The target is a bacterial pleckstrin homology domain-containing protein from Actinomycetes.

Target sequence: MSEFALRYETWFRLPAVLLGMGPGVSGVTVGAAGVTVRMGWVFRAEIPLSSITSAGSDGGRVGGWGVHGFGGRWLVNGSSRGLVRLRIEPDARAAVLLVPVRLRELRISVEQPQALLAALGRPA

Starting nanobody, numbered sequentially along the chain: QLQLVESGGGLVQAGGSLRLSCTASGSTIMMGWFRQGPGKEREFVAVILTGSGNTYYVDSVKGRFTISRDNAKNTLYLQMNSLKSEDTAVYYCAAVPRGINIQMYWGKGTRVTVSS

This is the structural model for those sequences.
């Protein structure tokens, strides 16, 4: 079981902690059964490895910092850097503020994006 | 999408005072001020939690800057006293809206220049 830290901008760390989304309560866990993604109490997803249809580095821009999404597509980030994009089919189960949502695409900022991709065995 | 409109920036002499304002288009759970000085990284200045009213400041502004909020007008203030040349920066209002998307949004910034 491997654990991967989310990446946070220095200026965002205190706001994230105050929102209950800080580094100490967030992360990505890769195990035999799948991938668990958490950003504090705000975001949680359980993604079967077999459901990950693609995984790769993401050079796209972000419109903000935190958790936001629509239509099964979610951005979970403390930084604009270190982004990894996962495409997921069938949709995985996720929750935002404890409300169930569908998850078909996840963009997430991590400190070691290449290490996460290697742990998933599925470069882009 | 939350809209933030800053005002109140300008040129001021060292030791002077300036008050920044920021109006939000919707309900928030957190608002704050951040700044970026010439050649520097963006820096946290102050935040206020909308519910509790609790405030937090970077050490370099404690005792000189006061963050406050008018809840009825959705307006955030930063009273800046005893200004120093090192306070020269673009000041950004930031906020996290109330709602399912827990995301910090930013204003366009307002420039503060402190001359000696």

Every structure here is predicted, and every binding outcome is computed from those structures rather than measured.

## V96I

Problem: What does V96I, which adds one carbon at the base of the nanobody's CDR3 loop, do to binding?

Solution: Predicted binding is reduced. Valine only grazes the target's helical L19, whereas isoleucine rests against it. However, binder I29 loses L19, and binder Q103 loses its hydrogen bond to target H68. The extra bulk may displace useful contacts. The starting design remains the parent.

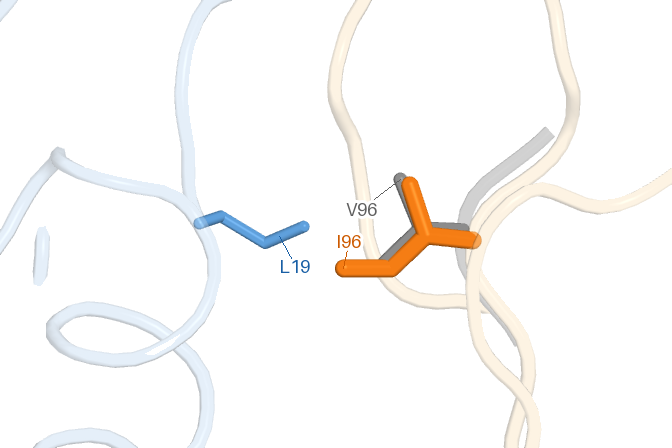
V96I beside target L19, with the old side chain in gray, the new one in orange and the target in blue. Throughout, dashed lines are the polar contacts of just the one model drawn; some don't hold up in repeat predictions, and the text doesn't count them.

## Q103Y

Problem: How does Q103Y, an amide exchanged for an aromatic ring in CDR3, fare?

Solution: Predicted affinity rises. Glutamine lies against target G64, W65 and H68, hydrogen bonding to the histidine. Tyrosine trades that bond for hydrogen bonds to the backbone of G63 and G64, covers the stretch from G63 to H68, and reaches L75. Glycines leave a loop's backbone accessible, which probably suits a flat ring with a polar tip. This mutant becomes the parent.

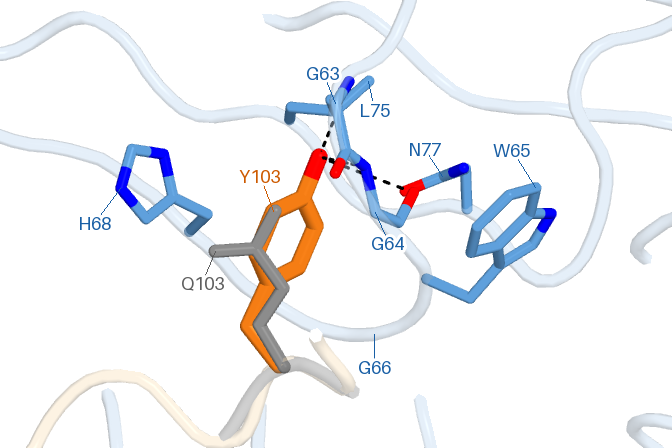
Q103Y with target G63 to G66, H68, L75 and N77.

## I100Y

Problem: What happens when I100Y replaces a branched CDR3 side chain with a ring?

Solution: Predicted binding is essentially unchanged. Isoleucine sits against target V96 and V99, while tyrosine only brushes target V96 and L97. Binder N101 loses its hydrogen bond to the target's G69 backbone, but binder I102 picks up target L19, perhaps compensating. The parent keeps I100.

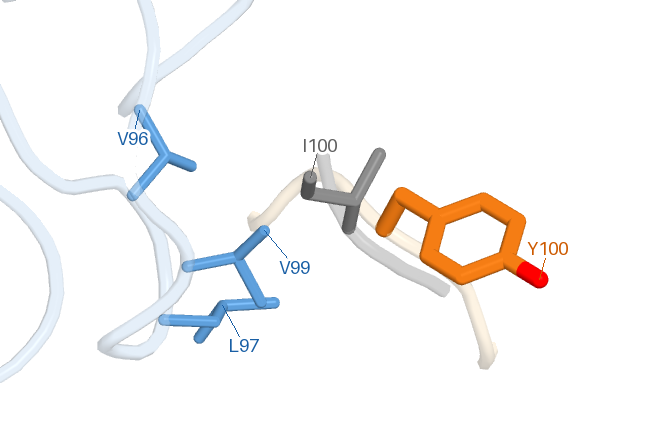
I100Y near target V96, L97 and V99.

## Y103G

Problem: Y103G removes the binder's side chain at this position altogether. What follows?

Solution: Predicted affinity falls sharply. Glycine merely skims target W65 through H68, and the hydrogen bonds to G63 and G64 disappear. A new contact between binder I100 and target W74 apparently cannot replace the ring's broad coverage. Y103 stays.

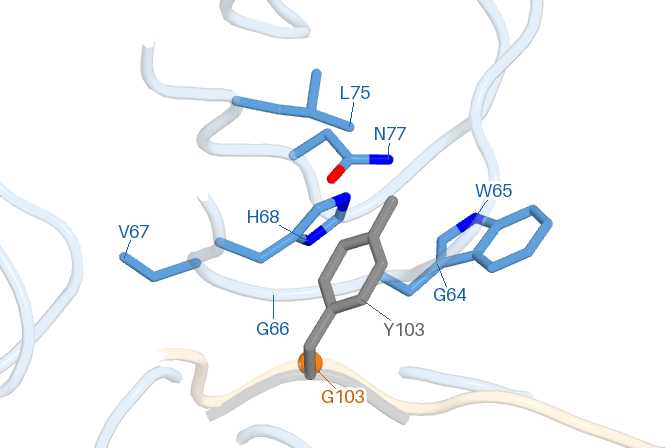
Y103G with target G64 to H68, L75 and N77.

## M104N

Problem: How does the shorter, polar side chain of M104N do in CDR3?

Solution: Predicted binding is greatly reduced. Methionine nestles against F12 and P15 on the target helix, while its backbone hydrogen bonds to that of target W65. The mutant cannot be placed reliably, so its contacts are unknown, though an amide is plausibly a poor match for this greasy patch. M104 is retained.

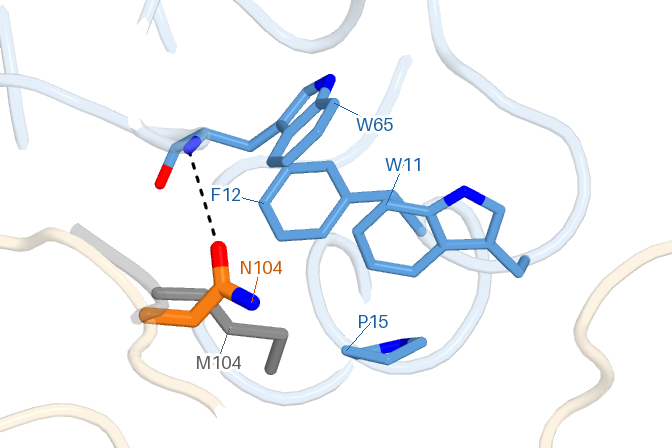
M104N with target W11, F12, P15 and W65.

## Y103L

Problem: What does the binder replacement Y103L, from aromatic to aliphatic, bring?

Solution: It brings a large fall in predicted affinity. Leucine still meets target G64, W65, G66 and H68, but misses G63, V67 and L75, and its side chain cannot hydrogen bond. Although binder N101 gains a hydrogen bond to target H68, hydrophobicity alone seems insufficient here. The parent stands.

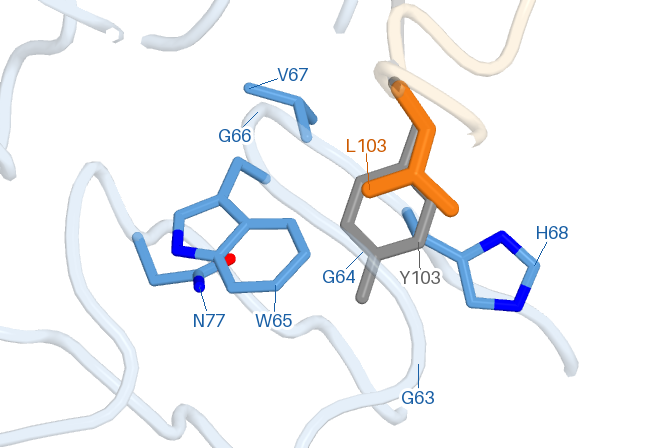
Y103L with target G63 to H68 and N77.

## Y103I

Problem: Isoleucine branches right next to the backbone. How does the binder respond to Y103I?

Solution: Predicted binding is strongly reduced. Contact shrinks to target G64, W65 and H68, without tyrosine's hydrogen bonds. Since leucine suffers similarly, lost reach and polarity are likelier causes than the branch point. Tyrosine is kept.

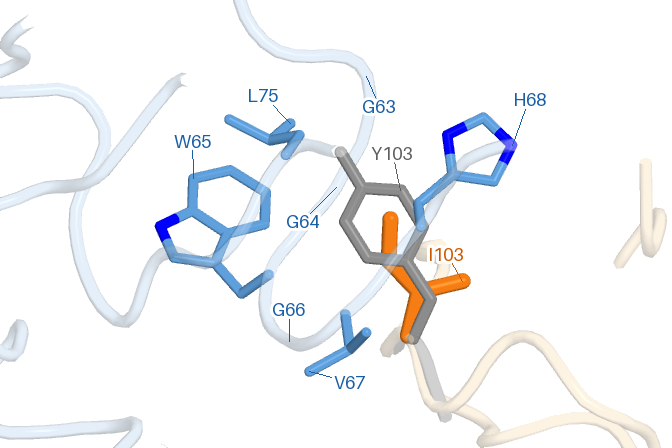
Y103I with target G63 to H68 and L75.

## M30N

Problem: What is the effect of M30N, a polar replacement in the CDR1 region?

Solution: Predicted affinity falls steeply. Methionine lies across P15, L18 and L19 of the target helix, and the asparagine mutant has no trustworthy bound position. This nonpolar face probably needs a longer, oilier partner. M30 stays.

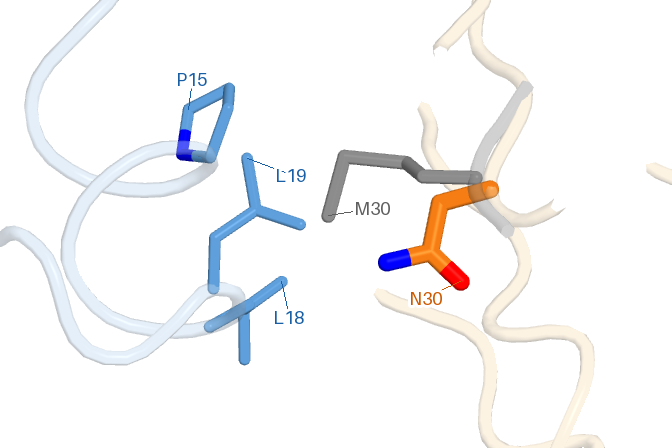
M30N laid onto the parent's pose, with target P15, L18 and L19.

## M104Y

Problem: M104Y exchanges a flexible binder side chain for a rigid ring. How does it fare?

Solution: Predicted binding is much reduced. Tyrosine preserves methionine's contacts with target F12 and P15 and the backbone bond to W65, and adds L19. Yet binder I29 loses L19 and binder M30 loses P15, suggesting that the ring crowds its neighbors off the helix. The replacement is dropped.

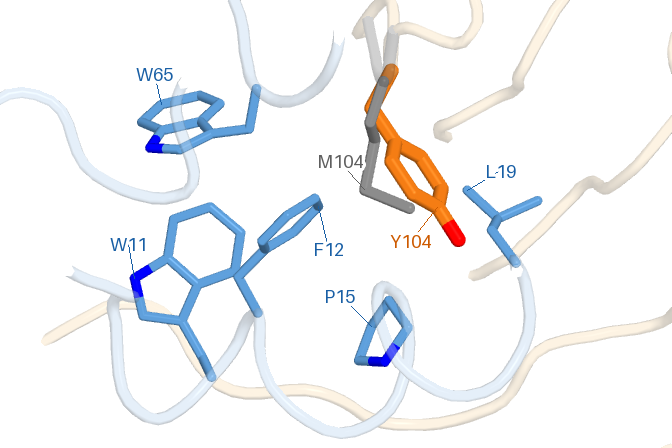
M104Y with target W11, F12, P15, L19 and W65.

## M104W

Problem: What happens when M104W gives the binder the largest aromatic side chain?

Solution: Predicted affinity falls a long way. Tryptophan also holds the old contacts and reaches target L19, while binder M30 again parts from target P15. Competition for space along the helix may be responsible. The parent keeps methionine.

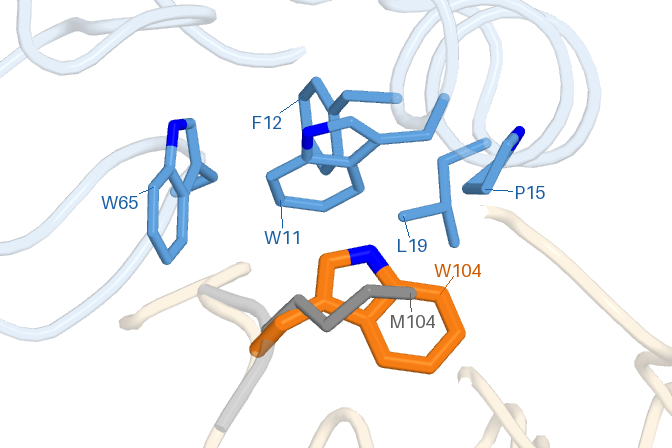
M104W with target W11, F12, P15, L19 and W65.

## L49Y

Problem: How does L49Y, a larger side chain in CDR2, affect the design?

Solution: Predicted binding is severely reduced. Leucine makes only glancing contact with target L18, and the mutant yields no dependable arrangement of the complex. The contacts do not explain so large an effect. L49 remains.

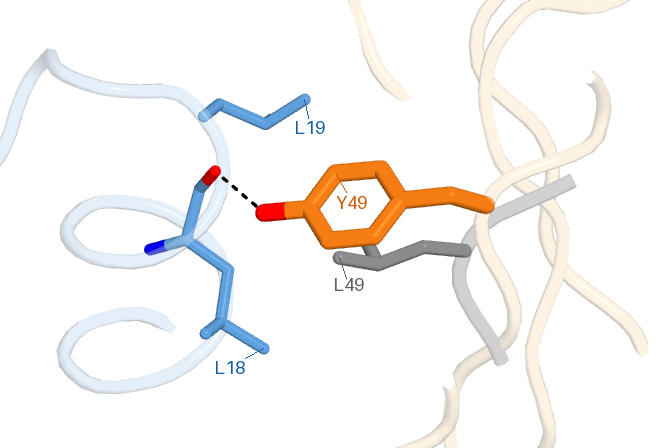
L49Y near target L18 and L19.

## M104F

Problem: What does M104F, a ring with no polar group, do for the binder?

Solution: Predicted affinity falls heavily. Phenylalanine retains target F12, P15 and the W65 backbone bond, and gains target L19 as binder I29 loses it. Every aromatic tried here costs a CDR1 contact, which points to bulk and shape as the difficulty. M104 stays.

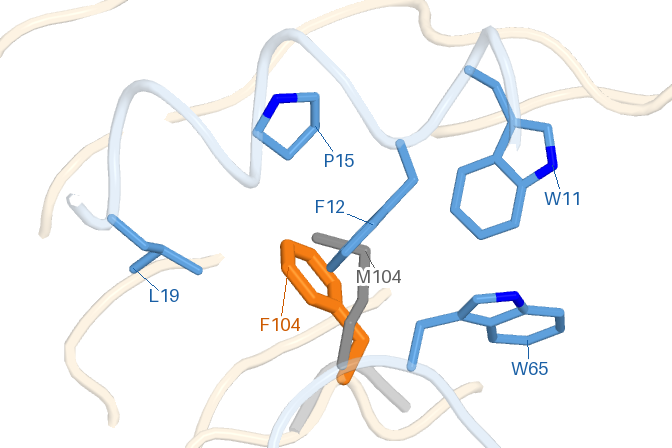
M104F with target W11, F12, P15, L19 and W65.

## Y105R

Problem: Y105R puts a positive charge at the end of CDR3. What is the result?

Solution: Predicted binding is improved. Tyrosine only brushes target H68, and arginine has no consistent partner on the target. Binder I102 gains target L19, so the benefit may be indirect, but the contacts do not settle why. This mutant, carrying Q103Y and Y105R, becomes the parent.

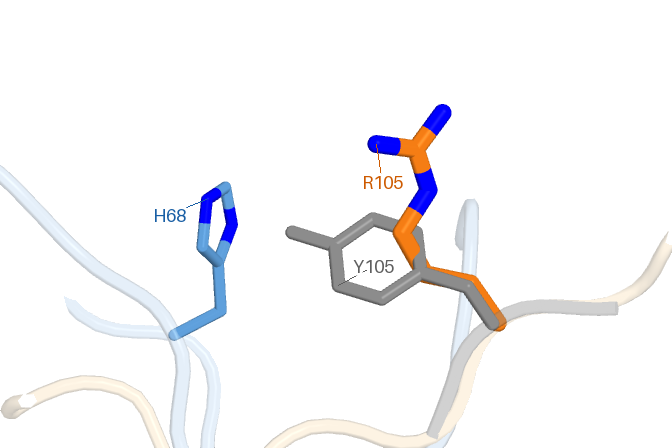
Y105R near target H68.

## Y103L alongside R105

Problem: How does Y103L behave in the parent that carries R105?

Solution: Predicted affinity again falls sharply. Leucine reaches only target G64, W65 and H68, and the hydrogen bonds to the loop vanish. Binder F44 also loses target W11, and binder I102 loses target L19, suggesting that tyrosine helps seat the wider interface. The parent is retained.

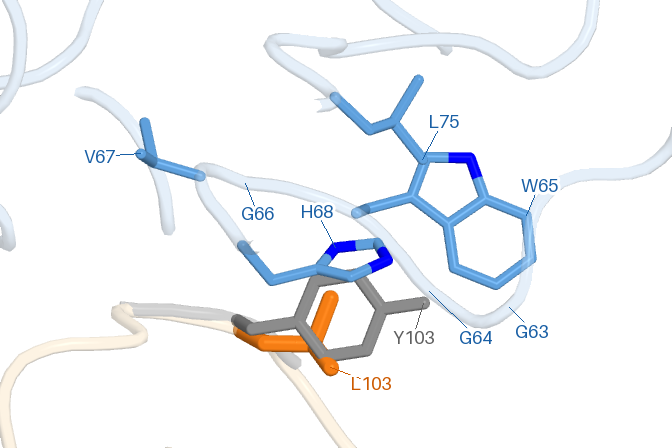
Y103L with target G63 to H68 and L75.

## Y103G alongside R105

Problem: What does Y103G do in this same parent?

Solution: Predicted binding is greatly reduced. Glycine forms a backbone hydrogen bond with target V67, but tyrosine's packing and its bonds to target G63 and G64 are gone, and binder I102 leaves target L19. Backbone pairing appears a poor substitute for the ring. Y103 stays.

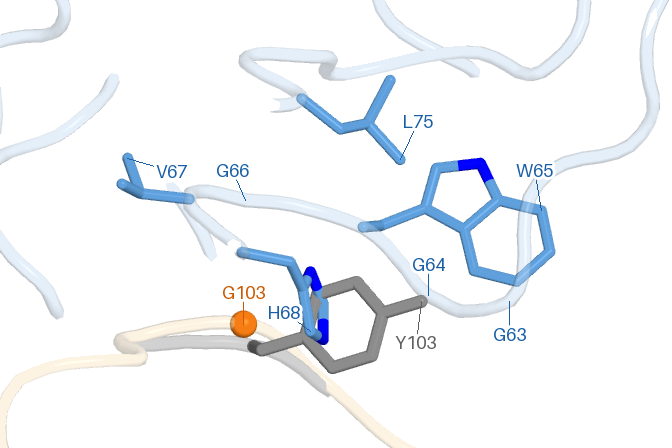
Y103G with target G63 to H68 and L75.

## M30G

Problem: How does the binder fare with M30G, which leaves only backbone at that position?

Solution: There is a large fall in predicted affinity. No side chain remains to cover target P15, L18 and L19, and the mutant's placement is uncertain. Together with M30N, this suggests that methionine's nonpolar packing matters. It is kept.

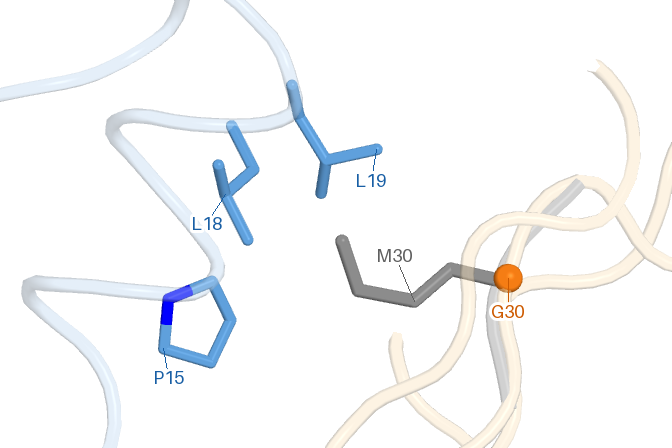
M30G laid onto the parent's pose, with target P15, L18 and L19.

## I102V

Problem: What comes of I102V, which trims one carbon from a CDR3 side chain?

Solution: Predicted binding is about unchanged. Valine gives up target L19 but preserves packing with M21, V42 and L97 and the backbone hydrogen bond to V67. Those shared contacts seem to matter more than L19. The parent keeps I102.

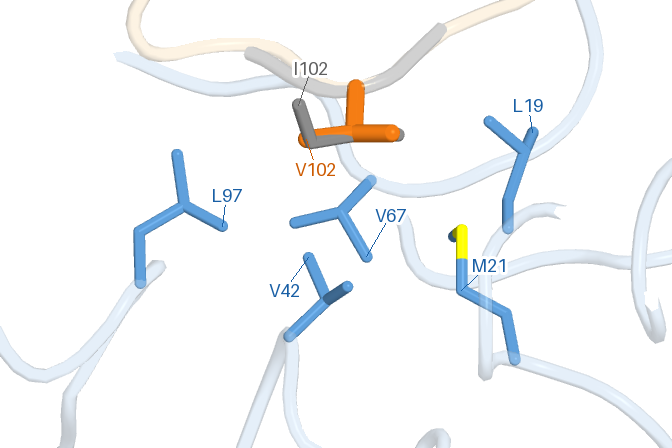
I102V with target L19, M21, V42, V67 and L97.

## What this target wants

The best design carries Q103Y and Y105R. Its predicted binding is far better than the starting nanobody's, with moderate confidence in the modelled interface.

Final sequence: QLQLVESGGGLVQAGGSLRLSCTASGSTIMMGWFRQGPGKEREFVAVILTGSGNTYYVDSVKGRFTISRDNAKNTLYLQMNSLKSEDTAVYYCAAVPRGINIYMRWGKGTRVTVSS

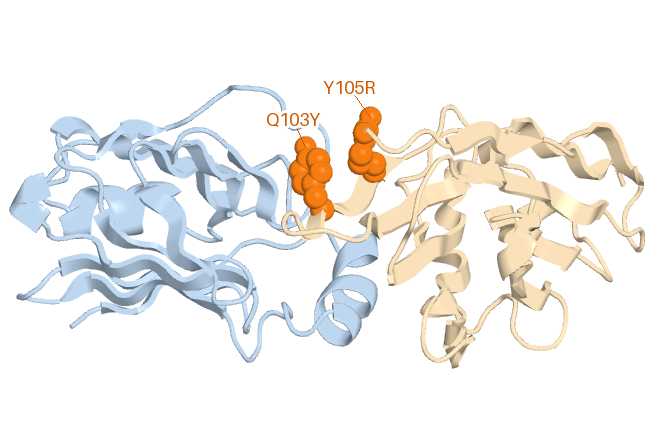
The final complex, with the target in pale blue, the binder in pale orange and the Q103Y and Y105R side chains as orange spheres.

The predictions favor a binder that engages both the target's glycine-rich loop and its hydrophobic helix. At the loop, binder position 103 does best with tyrosine, which combines broad packing with hydrogen bonds to the target backbone. Beside it, binder positions 102 and 104 pair backbone to backbone with target V67 and W65. Position 102 suits a branched hydrophobic residue, either isoleucine or valine.

Against the helix, the predictions favor flexible, nonpolar methionine at binder positions 30 and 104, with I29, F34, R42, F44, Y56 and W106 completing the contact. Binder position 100 tolerates isoleucine or tyrosine, and 105 prefers arginine to tyrosine despite having no stable target contact.

The replacements to avoid, by these predictions, are glycine or aliphatic residues at 103, asparagine or glycine at 30, asparagine or aromatics at 104, isoleucine at 96 and tyrosine at 49. Added bulk near the helix deserves particular caution, since a new contact there can cost a neighbor its own.